# Side-chain replacements in a nanobody against a BON domain protein

The target was a BON domain protein from Posidoniimonas, possibly a single domain of it: MNGVANSVVPRPTPQTLVRLARTRIEHNDHFAGHLESVEVTYCEGSVVLSGRVPSFYLKSVLQTAVGPLPAGCRVENRVDVVCCGGLSSPSPSRD

The starting nanobody, numbered sequentially along its chain: QVQLVESGGGLVQAGGSLRLSCAASGATFSNFDMTWFRQAPGKEREFVAAVRKNRGSTTYLPSVKGRFTISRDNAKNTVYLQMSSLKPEDTAVYYCGGFWSGGPDWGGSREYWGQGTQVTVSS

Predicted starting complex, target first:
Amino acid sequence: MNGVANSVVPRPTPQTLVRLARTRIEHNDHFAGHLESVEVTYCEGSVVLSGRVPSFYLKSVLQTAVGPLPAGCRVENRVDVVCCGGLSSPSPSRD
Amino acid sequence: QVQLVESGGGLVQAGGSLRLSCAASGATFSNFDMTWFRQAPGKEREFVAAVRKNRGSTTYLPSVKGRFTISRDNAKNTVYLQMSSLKPEDTAVYYCGGFWSGGPDWGGSREYWGQGTQVTVSS
Repeated sequence: MNGVANSVVPRPTPQTLVRLARTRIEHNDHFAGHLESVEVTYCEGSVVLSGRVPSFYLKSVLQTAVGPLPAGCRVENRVDVVCCGGLSSPSPSRD
Repeated sequence: QVQLVESGGGLVQAGGSLRLSCAASGATFSNFDMTWFRQAPGKEREFVAAVRKNRGSTTYLPSVKGRFTISRDNAKNTVYLQMSSLKPEDTAVYYCGGFWSGGPDWGGSREYWGQGTQVTVSS
């Protein structure tokens, strides 16, 4: 079977998706030297980010650094924020 | 004591522009990564933009990239968010944030927030 007439892009494997996400994190200056703080895995069709960061800012930067993945693969950000003081405006999620 | 005070919010029509300011006091401003977050009613606080402390590299929420520009003026201890091509879905309280890493391993890191400024985009 000759595929020259119809180009087919192979669907990325979970391992490829994880490697891509990890590479994007590694190229972000915030996380260079902190790669042990964040883990990238694959679960039920999504790339999952987990670990601990010291701020909501860094949790958000992590999500943005991974960005959209090929084949519409979703990114699930399960990173915990191990917070420090920030006293001008508390988290809005309190009861 | 570090304080962040936002200003520049208001009511604007869709397609319009608005410039937010955040003045910082009580610390050396140039040592902070500065951010904008926003929160619409009934939604979680959402990252909008950040500018790094050193060379000023920037990061944006994908839905605002190309429309919003974050910048900083260290001499004035102020960070700005220039918003253009505003849409009703940009309606939110906008919060200025500041992050200080504390040390090379994130030890002693601090995150500070302002009180917010309301932005309302009418259709």

All structures here were computed models of the complex, and every binding outcome was a prediction rather than a measurement.

## CDR3 and the neighboring loops

The first design changed tryptophan 106 to phenylalanine and glutamate 111 to threonine, both in CDR3. It was predicted to bind far more weakly and had no reliable pose. Trp106 had lain against the target's Phe31, His34, Val53, Pro54 and Leu58, hydrogen bonding to His34, while Glu111 had bonded to the backbone of target Phe56 and Tyr57. Phenylalanine offers a smaller ring with no donor, and threonine lacks glutamate's reach and charge, so either could have been responsible.

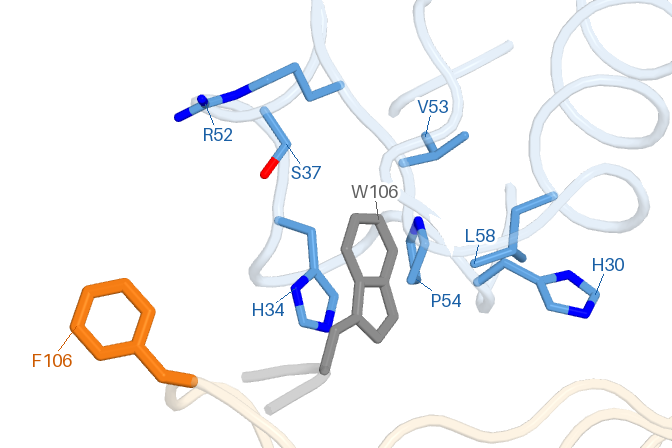
Tryptophan 106 to phenylalanine, overlaid on the parent's pose near target His34, Val53, Pro54 and Leu58, with the old side chain gray, the new one orange and target residues blue. The close-ups each come from a single predicted structure, whose polar contacts are dashed; the text counts only contacts that most of the models share.

Changing threonine 59 to tyrosine in CDR2 and proline 104 to glycine in CDR3 gave a design predicted to bind more tightly. Thr59 had touched only the target's Thr64, whereas the tyrosine also reached Val61 on the same helix. Gly104 kept the backbone hydrogen bond that proline had made to target His34. Wider coverage of the helix was a plausible cause, though a more flexible CDR3 may also have helped. This design became the parent sequence, the basis for further replacements.

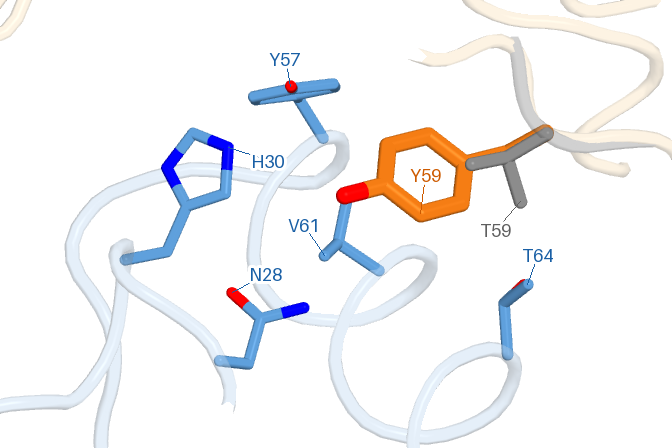
Threonine 59 to tyrosine, with target Asn28, Val61 and Thr64.

Returning tyrosine 59 to threonine while changing serine 109 to glycine in CDR3 led to much weaker predicted binding, with no dependable pose. The ring against target Val61 and Thr64 was gone, but the starting nanobody had docked without it. Ser109 had only grazed target Pro54 and Cys84, so another glycine in CDR3 may have loosened the loop too much. The parent sequence was kept.

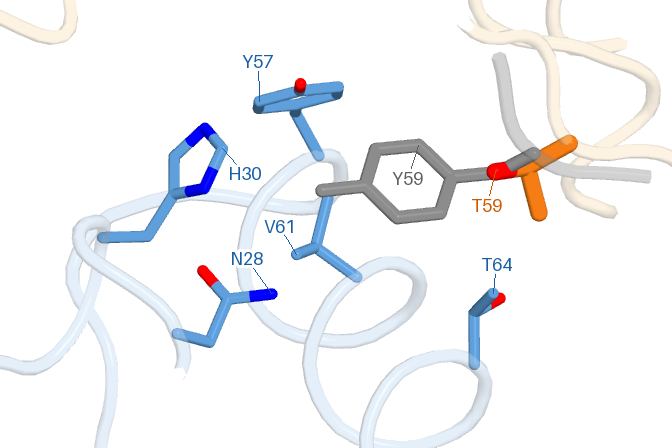
Tyrosine 59 to threonine, with target Asn28, Val61 and Thr64.

With threonine 35 to phenylalanine in CDR1 as its only replacement, the next design was predicted to bind more tightly. Both side chains rested against the target's Tyr57, but phenylalanine probably gave that ring a broader, flatter partner. New hydrogen bonds joined binder Asp33 to target His30, binder Tyr59 to target Asn28, and binder Glu111 to target Ser55, although framework Trp113 lost contact with target Phe56. Phe35 was carried into the parent sequence.

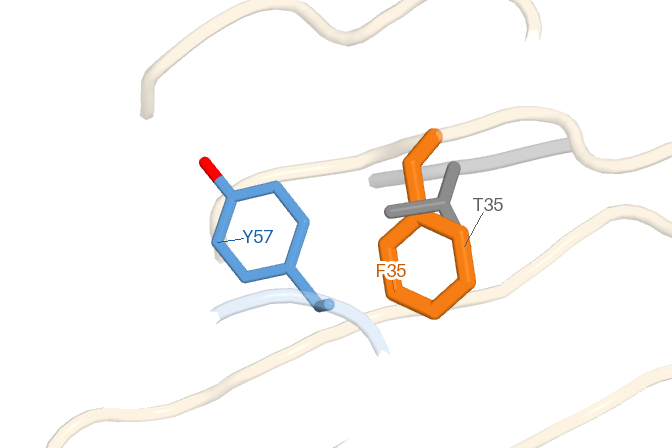
Threonine 35 to phenylalanine, beside target Tyr57.

## The surface around target Pro54 and Tyr57

Three CDR3 replacements came together: phenylalanine 99 to isoleucine, serine 109 to tryptophan and glutamate 111 to phenylalanine. Predicted binding was far weaker, and the model could not place the binder convincingly. Phe99 had covered the target's Ser55, Tyr57 and Leu58, and Glu111 had hydrogen bonded to Ser55 and the adjoining backbone. The design removed both that ring and the carboxylate while adding bulk near target Pro54, so no single cause could be assigned.

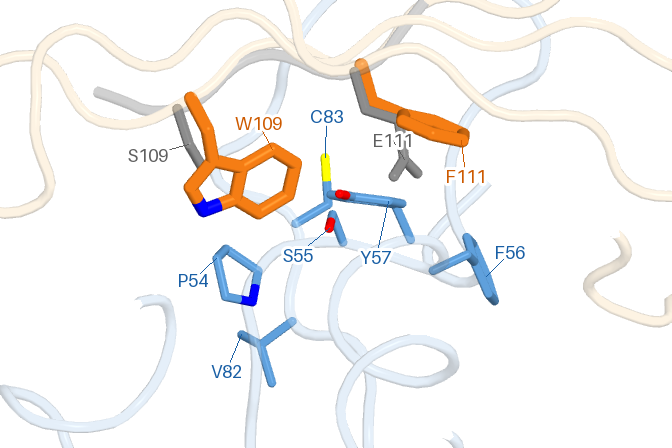
Glutamate 111 to phenylalanine and serine 109 to tryptophan, overlaid on the parent's pose near target Pro54, Ser55, Phe56 and Tyr57.

Serine 109 to valine, on its own, left predicted binding about the same. Valine made fuller contact with the target's Pro54, which serine had only brushed. A small nonpolar group suits a proline ring, but the added contact was apparently worth little, and the parent sequence kept its serine.

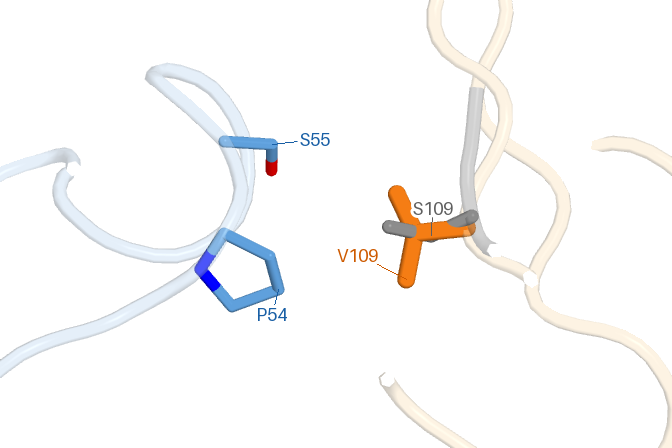
Serine 109 to valine, with target Pro54 and Ser55.

A design combining phenylalanine 35 to serine, tyrosine 59 to phenylalanine and serine 109 to leucine was predicted to bind much more weakly. No trustworthy pose emerged. It gave up the ring against target Tyr57 and the hydroxyl that could bond to target Asn28, and it put a larger group near target Pro54. Any of these could have contributed.

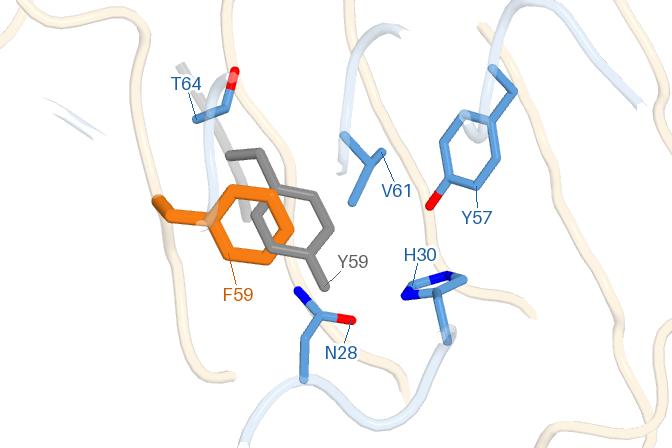
Tyrosine 59 to phenylalanine, with target Asn28, Val61 and Thr64.

When aspartate 33 to tyrosine in CDR1 was paired with tryptophan 106 to glutamine, the binder was predicted to bind far more weakly. Tyr33 still touched the target's His30 and Tyr57 but lacked aspartate's hydrogen bonds to them. Gln106 made no lasting contact, suggesting that a flexible polar chain could not fill the largely nonpolar patch that tryptophan had covered. The pose shifted, and binder Arg52 and Gly104 lost their bonds to target His30 and His34, respectively.

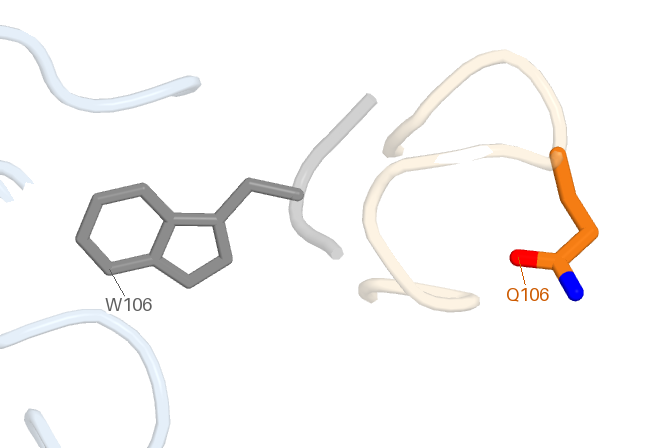
Tryptophan 106 to glutamine, with no target residue close enough to be drawn.

Phenylalanine 35 to tyrosine, together with aspartate 105 to threonine in CDR3, was predicted to weaken binding. Tyr35 still lay against target Tyr57, and position 105 remained at the fringe of target His34. Binder Tyr59 left target Val61 and gained contact with His30. The extra hydroxyl at 35 may have been awkward to accommodate, but these contacts gave no clear explanation.

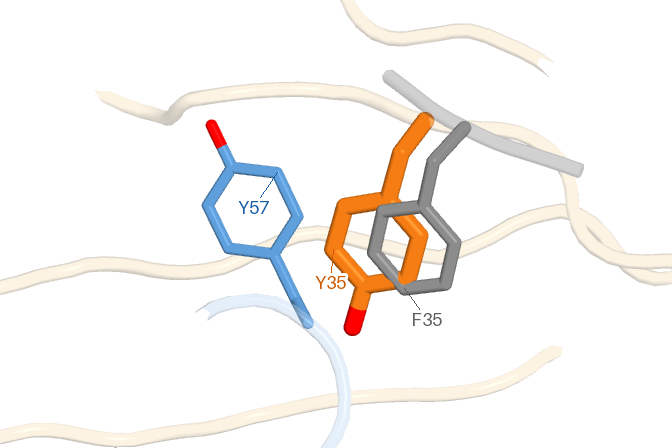
Phenylalanine 35 to tyrosine, beside target Tyr57.

## The backbone of target Phe56 and Tyr57

Weaker binding was also predicted for tyrosine 59 to proline, aspartate 105 to tyrosine and glutamate 111 to asparagine. Pro59 touched the target's Thr64 but lost Val61 and the bond to Asn28, while Tyr105 only skimmed target His34. The shorter, neutral Asn111 bonded to the backbone of target Pro54 and Gly85, giving up glutamate's bonds to Ser55, Phe56 and Tyr57. The losses at 59 and 111 were both plausible causes.

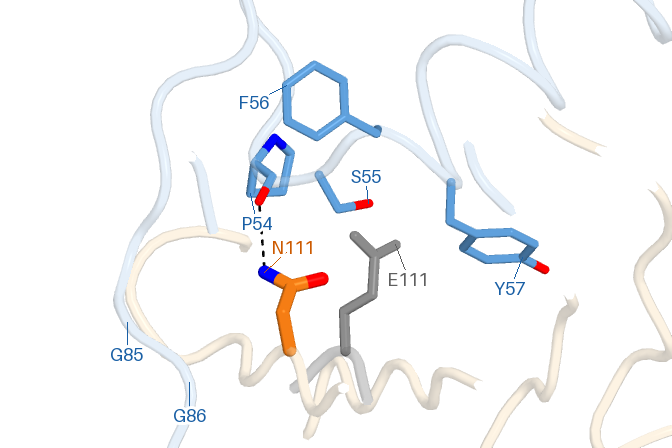
Glutamate 111 to asparagine, with target Pro54, Ser55, Phe56, Tyr57 and Gly85.

Glutamate 111 to tryptophan was tested alone and was predicted to bind far more weakly, with no credible pose. The target's Phe56 and Tyr57 lie at the start of a helix, where exposed backbone NH groups typically welcome a carboxylate. Tryptophan cannot accept those hydrogen bonds and is much bulkier. A need for a well-placed acceptor would also fit the results with threonine, phenylalanine and asparagine here.

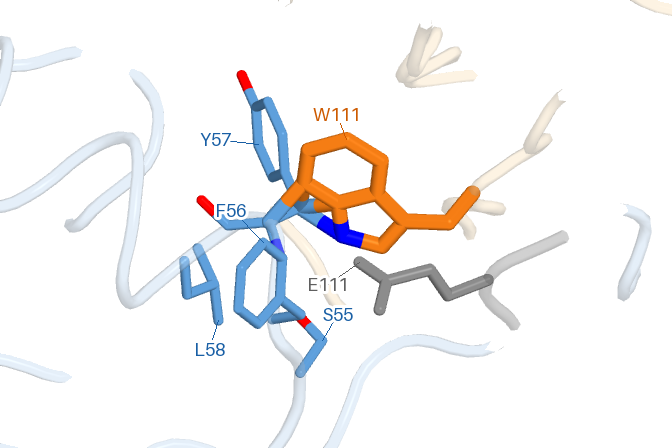
Glutamate 111 to tryptophan, with target Ser55, Phe56, Tyr57 and Leu58.

## The loops at the rim of the interface

The next design changed serine 101 to asparagine, glycine 102 to proline and serine 109 to valine, all in CDR3, and was predicted to bind more tightly. Positions 101 and 102 had no persistent target contact before or after. Val109 sat against target Pro54, and framework Phe37 lost contact with target Tyr57. Since valine alone had made little difference, the gain probably involved the other replacements, perhaps through proline stiffening the loop, though the contacts did not show this. All three entered the parent sequence.

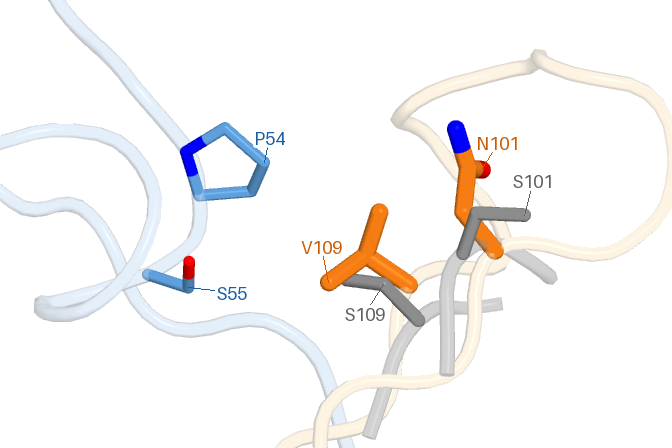
Serine 109 to valine and serine 101 to asparagine, with target Pro54 and Ser55.

Asparagine 31 to leucine in CDR1 produced no clear change in predicted binding. Neither side chain stayed in touch with the target, so the added nonpolar surface presumably had nothing to cover. The parent sequence retained Asn31.

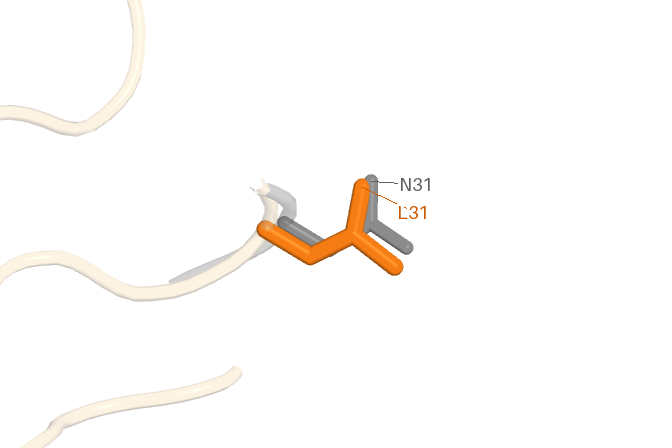
Asparagine 31 to leucine, with no target residue near enough to be drawn.

## Around target His30 and Tyr57

For phenylalanine 35 to methionine, the prediction was much weaker binding, and no convincing pose was found. The replacement removed the ring lying against target Tyr57 while keeping the position nonpolar. Because the smaller threonine had supported docking earlier, loss of the ring was not the whole explanation. Methionine's long, flexible shape may have fitted poorly.

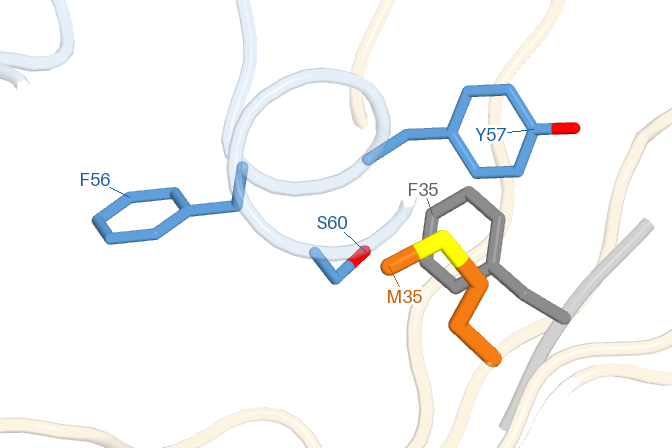
Phenylalanine 35 to methionine, with target Phe56, Tyr57 and Ser60.

A design with arginine 52 to threonine and tyrosine 59 to aspartate in CDR2, plus tyrosine 112 to leucine in CDR3, was predicted to bind more weakly. Thr52 lost arginine's hydrogen bond and contact with the target's His30. Asp59 kept only target Thr64, and Leu112 no longer reached target Gly86. New contacts elsewhere with target Ser88, Ser89 and Pro90 apparently did not make up for the three shorter side chains.

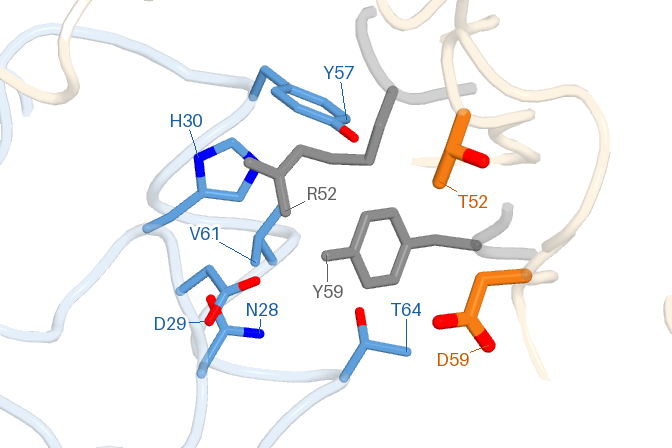
Tyrosine 59 to aspartate and arginine 52 to threonine, with target Asn28, His30, Val61 and Thr64.

Tyrosine 59 to threonine, phenylalanine 99 to glutamate and tryptophan 106 to glycine together gave far weaker predicted binding. Thr59 scarcely reached target Thr64, and Gly106 kept only a faint contact with target His34. Glu99 bonded to target Ser55 and still touched Tyr57, but left His30 and Leu58. The pose moved, and binder Glu111 lost its backbone partner at target Phe56. One new polar bond was probably poor compensation for three aromatic side chains.

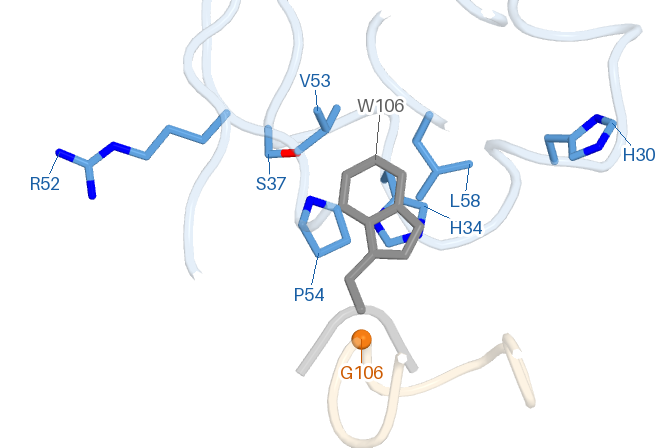
Tryptophan 106 to glycine, with target His34, Ser37, Val53, Pro54 and Leu58.

The single replacement of arginine 52 to proline was predicted to bind about as tightly as the parent sequence, which stayed unchanged. Proline lost the hydrogen bond and contact with target His30 and only brushed target Tyr57, while framework Trp113 lost target Pro92. Arginine's bond therefore seemed dispensable, which suggested that the earlier decline with Thr52 owed more to the accompanying replacements.

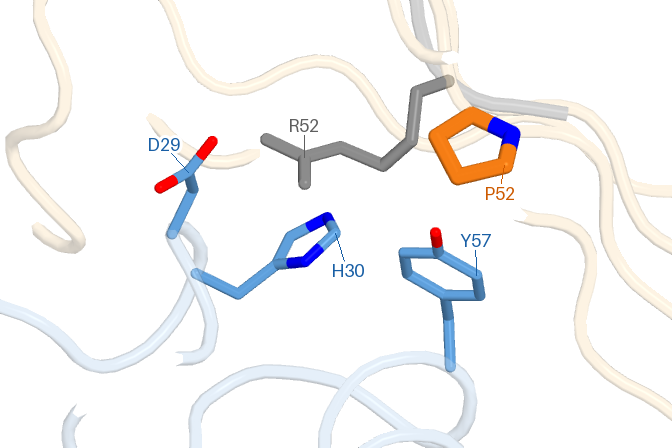
Arginine 52 to proline, with target Asp29, His30 and Tyr57.

Much weaker binding was predicted after changing aspartate 33 to glutamine, phenylalanine 99 to leucine and aspartate 105 to asparagine. Gln33 only grazed the target's His30 and Tyr57, to which aspartate had hydrogen bonded. Leu99 kept Tyr57 and Leu58 but lost His30 and Ser55, and Asn105 drifted from target His34. The carboxylate at 33 and the broad ring at 99 were the likeliest losses, though their effects could not be separated.

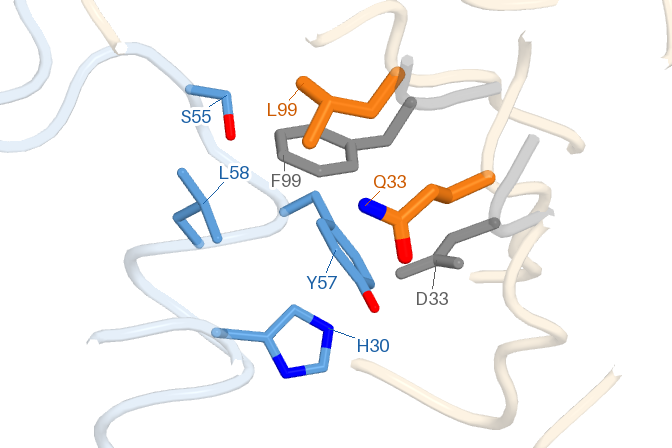
Phenylalanine 99 to leucine and aspartate 33 to glutamine, with target His30, Ser55, Tyr57 and Leu58.

Aspartate 33 to asparagine, phenylalanine 35 to tyrosine and tyrosine 112 to tryptophan yielded a design predicted to bind more weakly. Asn33 still touched the target's Tyr57 but bonded to neither it nor His30, hinting that aspartate's charge mattered. Tyr35 added contact with target Phe56, while Trp112 traded target Gly86 for a glancing touch on Ser89. Binder Ala50 also left target Tyr57, and binder Glu111 lost its bond to target Ser55. The parent sequence was retained.

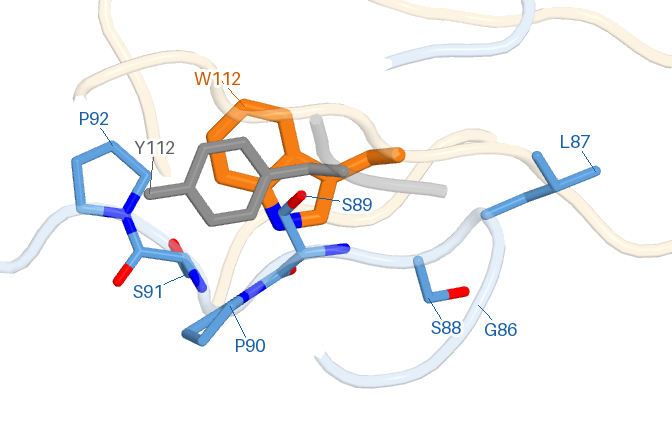
Tyrosine 112 to tryptophan, beside the target loop from Gly86 to Pro92.

## The whole interface

The best design carried Phe35, Tyr59, Asn101, Pro102, Gly104 and Val109. It was predicted to bind far more tightly than the starting nanobody, with moderate confidence in the modeled interface.

Its sequence was: QVQLVESGGGLVQAGGSLRLSCAASGATFSNFDMFWFRQAPGKEREFVAAVRKNRGSTYYLPSVKGRFTISRDNAKNTVYLQMSSLKPEDTAVYYCGGFWNPGGDWGGVREYWGQGTQVTVSS

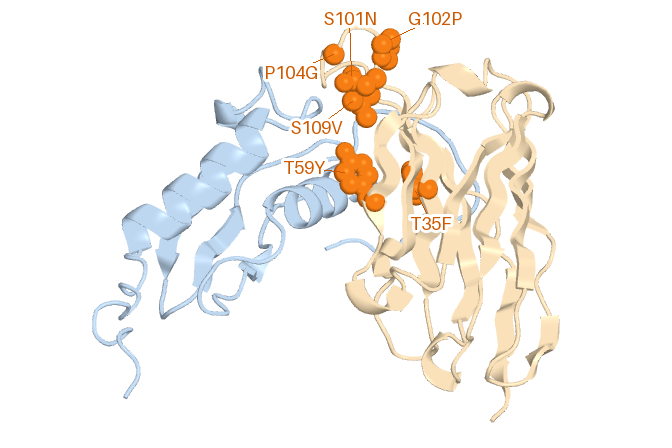
The whole final complex, with the target pale blue, the binder pale orange and side chains that differ from the start as orange spheres.

The predictions favored a binder that surrounded target Tyr57 with aromatic rings and placed carboxylates at the nearby hydrogen-bond donors. Single replacements gave the firmest evidence, supporting phenylalanine at binder position 35 against Tyr57 and glutamate at 111 against the backbone of target Phe56 and Tyr57. Methionine at 35 and tryptophan at 111 were strongly disfavored, and both designs with tyrosine at 35 also lost ground.

Combined replacements pointed, less certainly, to tryptophan at 106 over the target patch of Phe31, His34, Val53, Pro54 and Leu58, and to phenylalanine at 99 against target Tyr57 and Leu58. They also favored aspartate at 33 for bonding to target His30 and Tyr57, and tyrosine at 59 for spanning target Asn28, Val61 and Thr64. Every design that shrank the rings or removed these carboxylates was predicted to bind more weakly.

At the rim, the predictions tolerated proline at binder position 52, leucine at 31, and serine or valine at 109, whereas glycine and larger residues at 109 appeared only in designs that lost their pose. Asn101, Pro102 and Gly104 each arrived as part of a predicted gain, suggesting that the target favored a well-shaped CDR3 that kept its aromatic and acidic side chains in place.